The surface that the binder covered on the bacterial chromosome partition protein Smc ran lengthwise along two helices, where leucines, alanines and a phenylalanine lay among charged side chains. The binder was a three-helix miniprotein of 91 residues. All structures and outcomes here were computed predictions, and none was measured by experiment.

Target sequence: MNDTRRKAIAAHLEALSELRSRLESFRDELDDLRTEESDAFEAMPESLQASERGQASEEAASKLEDASSELDDAISAIESAESGLEDAQA

Starting binder: MSEIQRAIRRLARALEASGAEEALDSLEEFLEELLKEFEKIAKKAKKDGDKDAEKRSKRIVKVIRELLEFLRELKQHARETQRLIDSLAND

A model of the two together, with the target as the first chain:
């Protein structure tokens, strides 16, 4: 009973770590895309930066920043679950 | 197919047991709205002939779709796995 429970908790910890790693990879990919958007804006001539295209590029970067924040929140929830399971093993 | 599905099932069981599913539901809802916004941005860029913006927004759409598909498959397999576990526990 105690050994079976200990093994189940260890398996859950491993699975949660894999899920967190996958979400971290997605967040990193979206951050790369946010940087590309910001670089595209900065490369525009001043007249284009003030235009609808410039403002759309700036807004896109802002939306990607929001996505990274939402992913960080989800990642933090998983980290808290991992911590709770680690405490259960003590 | 079987290796990835086994990994997803394992992750789904850990997610349900930990109580983190609510946080992933919130993320999914946010991403569904974000996907619609970037699909509009991609269509606008195509209409305007802005090929660089179209390319960037399509890559963003692709990443968001992949993440949504991952979250949806995770939840589907968690439900199927839980039903099997409950069935076995009643024997």
């Amino acid at each position: 009973m105690n050994d079976t429970r200990r093994k189940a908790i260890a398996a859950h910890l491993e699975a949660l770590s894999e899920l967190r790693s996958r979400l971290e990879s997605f967040r990193d990919e979206l951050d790369d895309l946010r940087t590309e958007e910001s670089d595209a804006f900065e490369a525009m001539p001043e007249s284009l930066q003030a235009s609808e295209r410039g403002q759309a590029s700036e807004e896109a970067a802002s939306k990607l920043e929001d996505a990274s924040s939402e992913l960080d929140d989800a990642i933090s929830a998983i980290e808290s679950a991992e911590s709770g399971l680690e405490d259960a093993q003590a | 197919m079987s290796e990835i599905q086994r990994a997803i099932r394992r992750l789904a069981r850990a997610l349900e047991a930990s109580g983190a599913e609510e946080a992933l539901d919130s993320l999914e809802e946010f991403l569904e709205e974000l996907l619609k916004e970037f699909e509009k941005i991609a269509k606008k860029a195509k209409k305007d002939g802005d090929k660089d913006a179209e390319k960037r927004s399509k890559r963003i759409v692709k990443v968001i779709r992949e993440l949504l598909e991952f979250l949806r498959e995770l939840k589907q397999h968690a439900r199927e796995t839980q039903r099997l576990i409950d069935s076995l526990a009643n024997d």

Each trial made one substitution in the binder and was compared with the running best, initially the starting design.

The first trial, Phe70Trp, enlarged a residue in the binder's third helix that lay against target Leu19, Arg22 and Phe26. Predicted affinity was essentially unchanged. Tryptophan met the same three residues, its larger ring apparently finding nothing more to use.

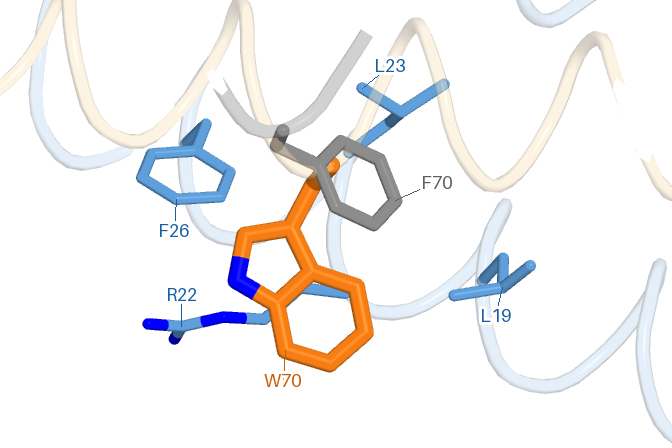
Phe70Trp near target Leu19, Arg22, Leu23 and Phe26, with the old side chain gray, the new one orange and target residues blue. Dashes in these pictures mark polar contacts in a single prediction; the description keeps to bonds found in a majority of the models.

Phe70Met put a flexible chain in place of the same ring. The two designs ranked about equally. Methionine kept all three partners and added target Leu23, suggesting that this patch did not require an aromatic residue.

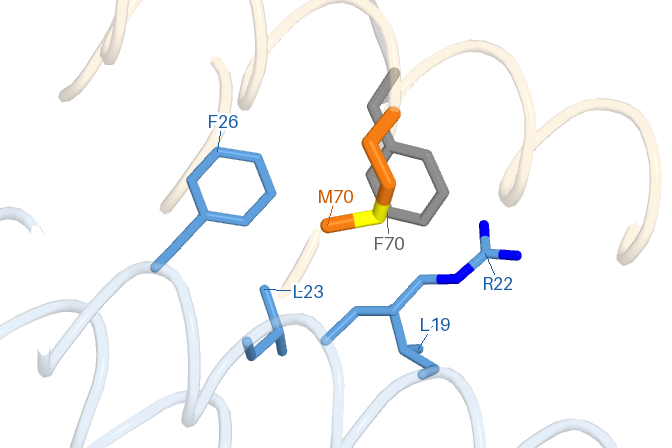
Phe70Met beside target Leu19, Arg22, Leu23 and Phe26.

In the second helix, Leu27Met replaced a leucine resting on target Glu70 and Leu71. The variant came out far behind in the prediction. Methionine left both partners for target Leu23, and the binder shifted on the target. Leucine's branched shape may have fixed the alignment of the helices in a way that an equally nonpolar, unbranched chain could not.

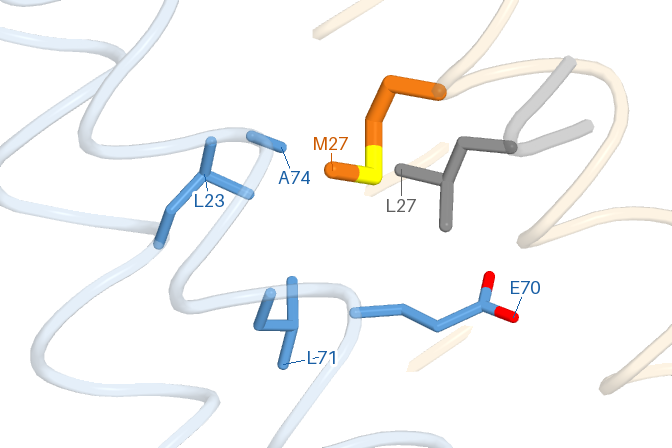
Leu27Met with target Leu23, Glu70, Leu71 and Ala74.

Glu66Leu removed a third-helix carboxylate that touched target Phe26 and sat close to the like charge of target Glu29. The ranking hardly moved. Leucine retained the Phe26 contact, so any repulsion it relieved was probably minor or offset elsewhere.

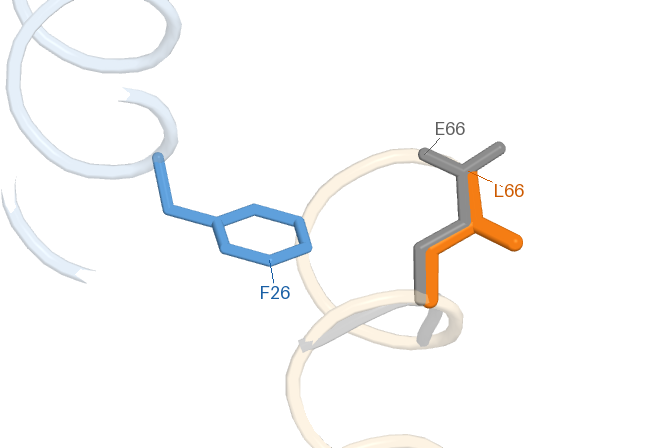
Glu66Leu next to target Phe26.

Lys44Arg exchanged one positive residue for another where the second helix formed a salt bridge with target Glu52. Predicted affinity held steady. Arginine made no lasting target contact, implying that this particular bridge was dispensable.

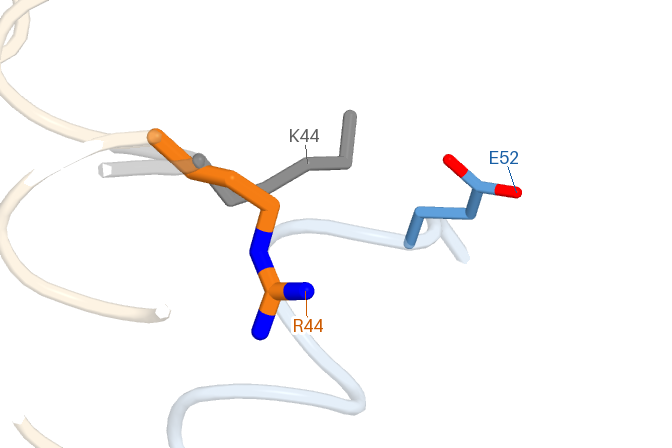
Lys44Arg and target Glu52.

Near the end of the third helix, Leu88Trp altered a residue with no stable contact to the target. Predicted affinity increased, and the variant became the running best. Tryptophan lay against target Arg5, Ala8 and Ile9, while binder His77 gained a hydrogen bond to target His12. The broad indole probably reached surface that leucine had left uncovered, extending the interface toward the target's N-terminus.

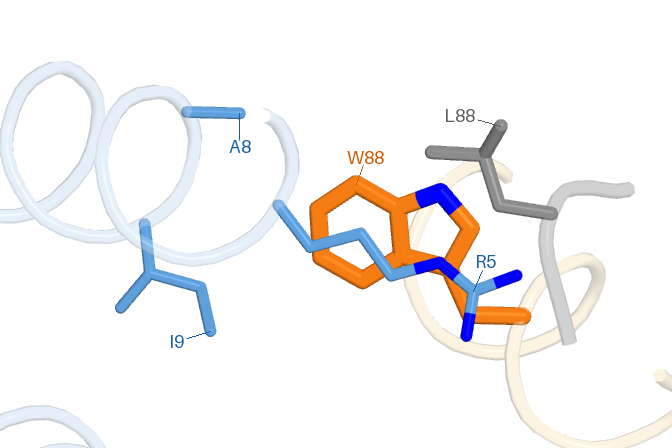
Leu88Trp against target Arg5, Ala8 and Ile9, with the old binder superimposed on the new pose.

With Trp88 in place, Leu74Tyr changed a third-helix residue that touched target Leu19. This design finished level with the running best. Tyrosine added target Ala15, but binder His77 and Thr81 lost their hydrogen bonds to target His12, and the gains and losses may have cancelled.

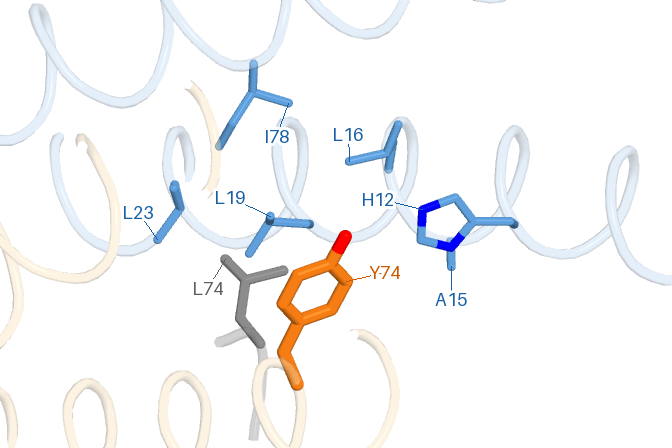
Leu74Tyr among target His12, Ala15, Leu16, Leu19, Leu23 and Ile78.

Lys44Ile returned to the lysine, which now only grazed target Glu52. It ranked worse. Isoleucine found no steady partner, and distant contacts were lost, including that of binder Trp88 with target Ile9. Since arginine had been tolerated, a charged, water-friendly side chain may have suited this position even without a bridge, although the local contacts did not explain the decline.

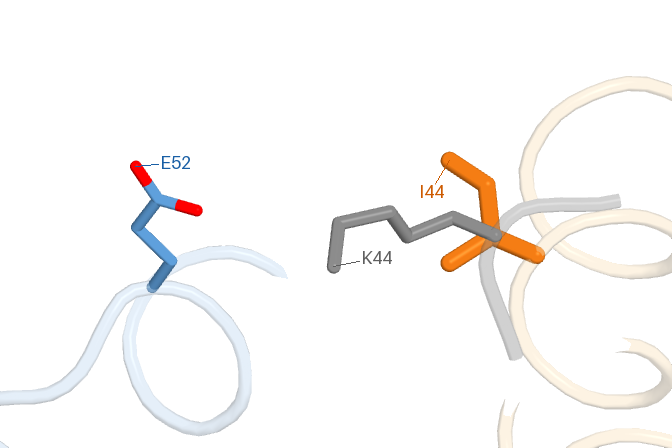
Lys44Ile and target Glu52.

At the start of the first helix, Ile4Glu introduced a charge where isoleucine had touched target Met1. The variant came out ahead in the prediction and became the running best. Glutamate preserved that contact, hydrogen-bonded to the backbone of target Asn2 and formed a salt bridge with target Arg5. A carboxylate likely suited this site because it could pair with both a backbone donor and a positive side chain.

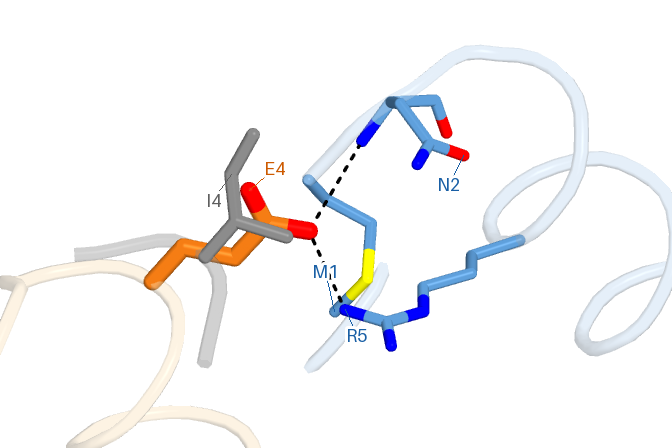
Ile4Glu with target Met1, Asn2 and Arg5.

On the design carrying Ile4Glu/Leu88Trp, Val63Glu replaced a third-helix valine nestled against target Glu29, Leu30 and Leu33. Predicted affinity decreased sharply. The binder moved, leaving the glutamate against target Phe26 and near the negative charge of Glu29. The likely penalty was twofold, with packing against two leucines lost and like charges brought together.

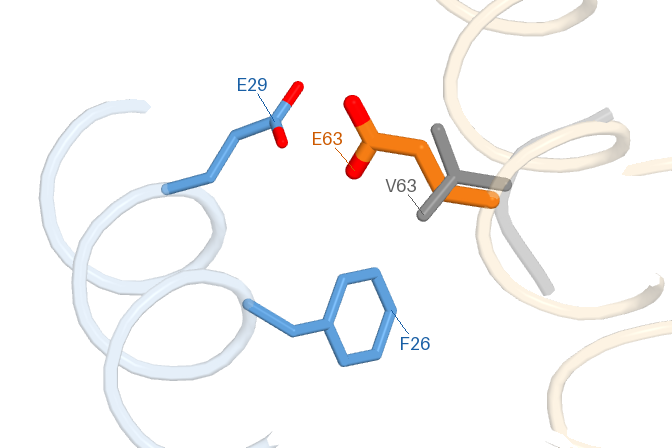
Val63Glu near target Phe26 and Glu29, with the old binder superimposed on the new pose.

One turn along, Leu67Trp enlarged a residue that contacted target Phe26 and Leu71. The prediction showed no clear difference. Tryptophan kept Phe26, gave up Leu71, and reached target Arg22 and Glu29, hydrogen-bonding to the latter. Neighboring binder residues traded contacts around Phe26, apparently without net benefit.

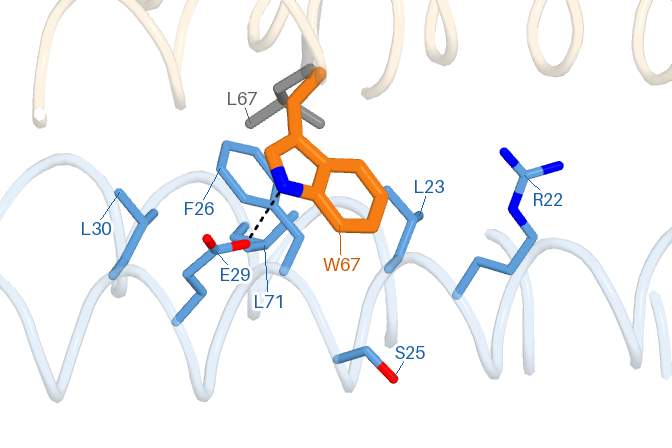
Leu67Trp among target Arg22, Leu23, Ser25, Phe26, Glu29, Leu30 and Leu71.

Leu67Lys put a positive charge in place of that same leucine. It too ranked alongside the running best. Lysine touched target Phe26 and formed a salt bridge with Glu29. In both variants, a polar bond to Glu29 may have made up for the lost contact with target Leu71.

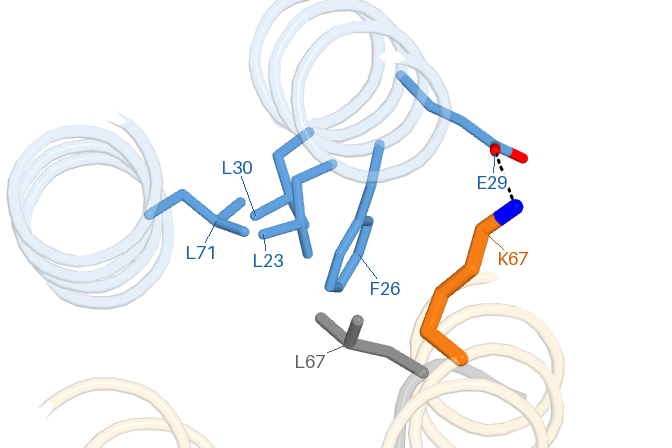
Leu67Lys among target Leu23, Phe26, Glu29, Leu30 and Leu71.

Leu74Phe placed another ring where leucine lay on target Leu19. Predicted affinity stayed about the same. Phenylalanine also covered target Ala15 and Leu16, but several contacts of the binder's first helix disappeared. As with tyrosine, extra bulk seemed to redistribute the packing without improving it.

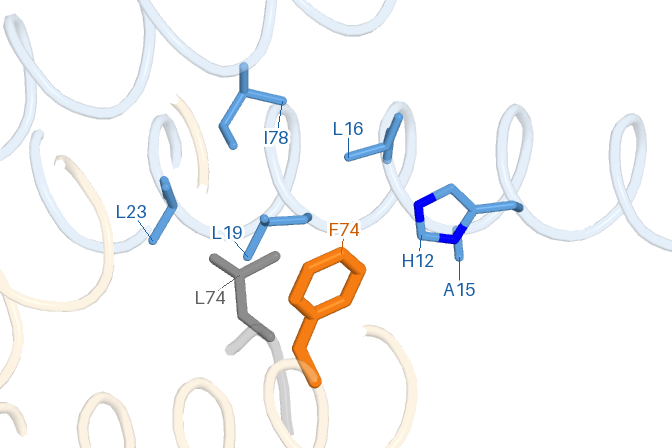
Leu74Phe among target His12, Ala15, Leu16, Leu19, Leu23 and Ile78.

Ile60Tyr changed a third-helix residue that bridged target Leu33 and Leu64. Neither design pulled ahead. Tyrosine kept both leucines and hydrogen-bonded to target Glu37, while binder Arg59 and Val63 each lost a leucine contact, possibly offsetting the new bond.

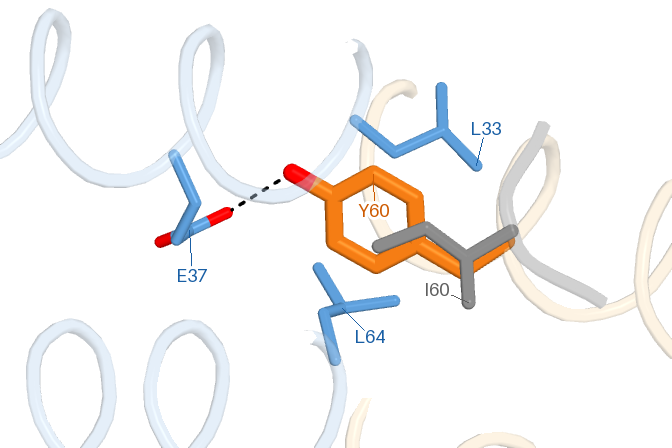
Ile60Tyr with target Leu33, Glu37 and Leu64.

Phe70Val shrank a side chain that by then touched target Leu19, Arg22, Leu23 and Phe26. The ranking was much as before. Valine reached only Arg22 and Phe26. Together with the tryptophan and methionine results, this suggested that size mattered little here among nonpolar residues.

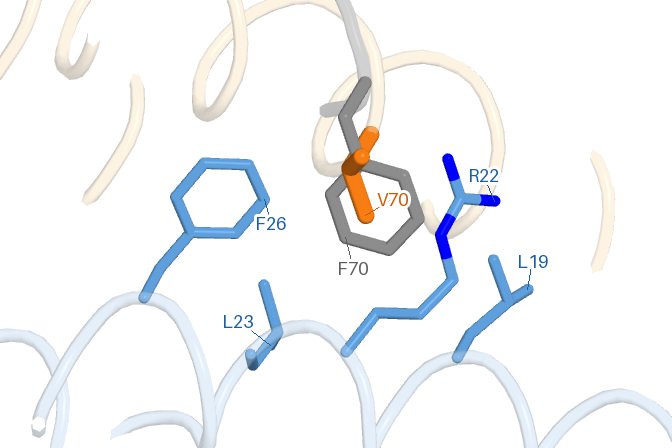
Phe70Val beside target Leu19, Arg22, Leu23 and Phe26.

Leu11Met replaced a first-helix leucine in contact with target Ile9, Gly84, Leu85 and Ala88. It ranked better and became the running best. Methionine traded Gly84 for target Met1 and kept the other three, its longer reach plausibly fitting the place where the target's two ends met. Binder Arg10 also hydrogen-bonded to the backbone of target Ala88, though that bond had appeared in neutral trials too.

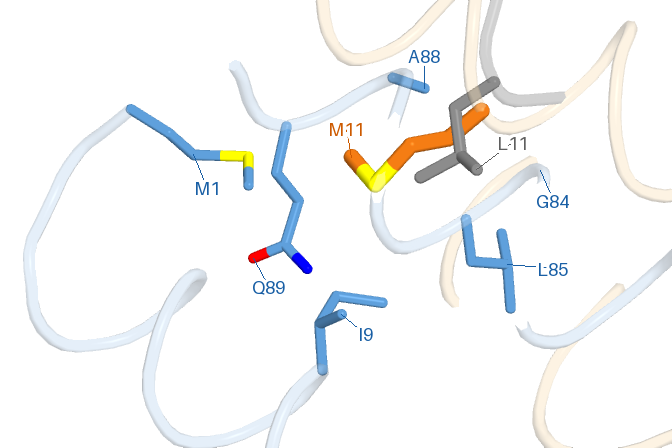
Leu11Met among target Met1, Ile9, Gly84, Leu85, Ala88 and Gln89.

With Met11 retained, Leu15Val shortened a first-helix residue that only brushed target Ala81. Predicted affinity decreased. Valine touched target Leu85, but binder Met11 lost target Met1, and binder Arg10 let go of target Ala88. Valine branches close to the backbone and favors helices less than leucine does, so it may have unsettled this stretch.

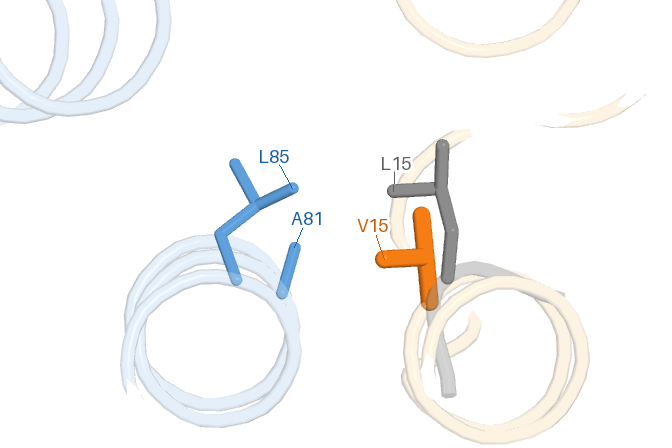
Leu15Val near target Ala81 and Leu85.

The best design overall therefore carried Ile4Glu/Leu11Met/Leu88Trp. It ranked far better than the starting design, and its interface was predicted with confidence.

Final binder: MSEEQRAIRRMARALEASGAEEALDSLEEFLEELLKEFEKIAKKAKKDGDKDAEKRSKRIVKVIRELLEFLRELKQHARETQRLIDSWAND

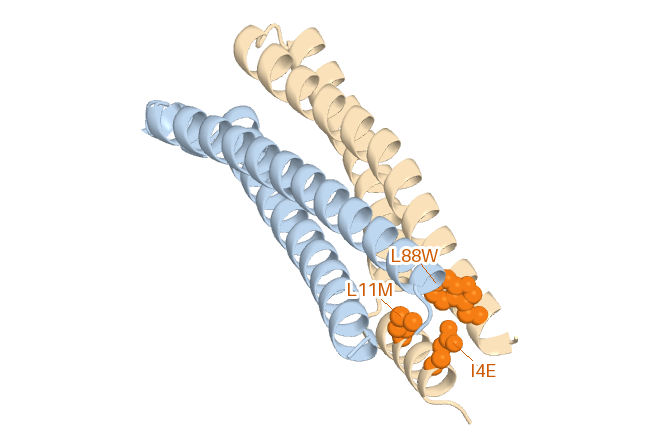
The final complex, with the target pale blue, the binder pale orange and the side chains at positions 4, 11 and 88 shown as orange spheres.

The predictions favored a binder that preserved the central packing and gripped the end of the target where its termini lay together. All three gains arose there: an acidic residue at binder position 4 for target Asn2 and Arg5, a long nonpolar chain at 11 for target Met1, Ile9, Leu85 and Ala88, and a broad aromatic ring at 88 for target Arg5, Ala8 and Ile9. In the center, the predictions favored branched nonpolar residues, with binder Leu27 against target Leu71 and binder Val63 against target Leu30 and Leu33. Binder Phe30 and Phe38 added packing, and binder Glu37, Arg56 and Arg59 formed salt bridges, but none of these five was tested.

Binder positions 60, 66, 67, 70 and 74 tolerated every substitution tried, yet extra bulk or new polar bonds there brought no predicted gain. The changes to avoid were methionine at 27 and a negative charge at 63, both of which displaced the binder, and, less severely, valine at 15 and isoleucine in place of the positive residue at 44.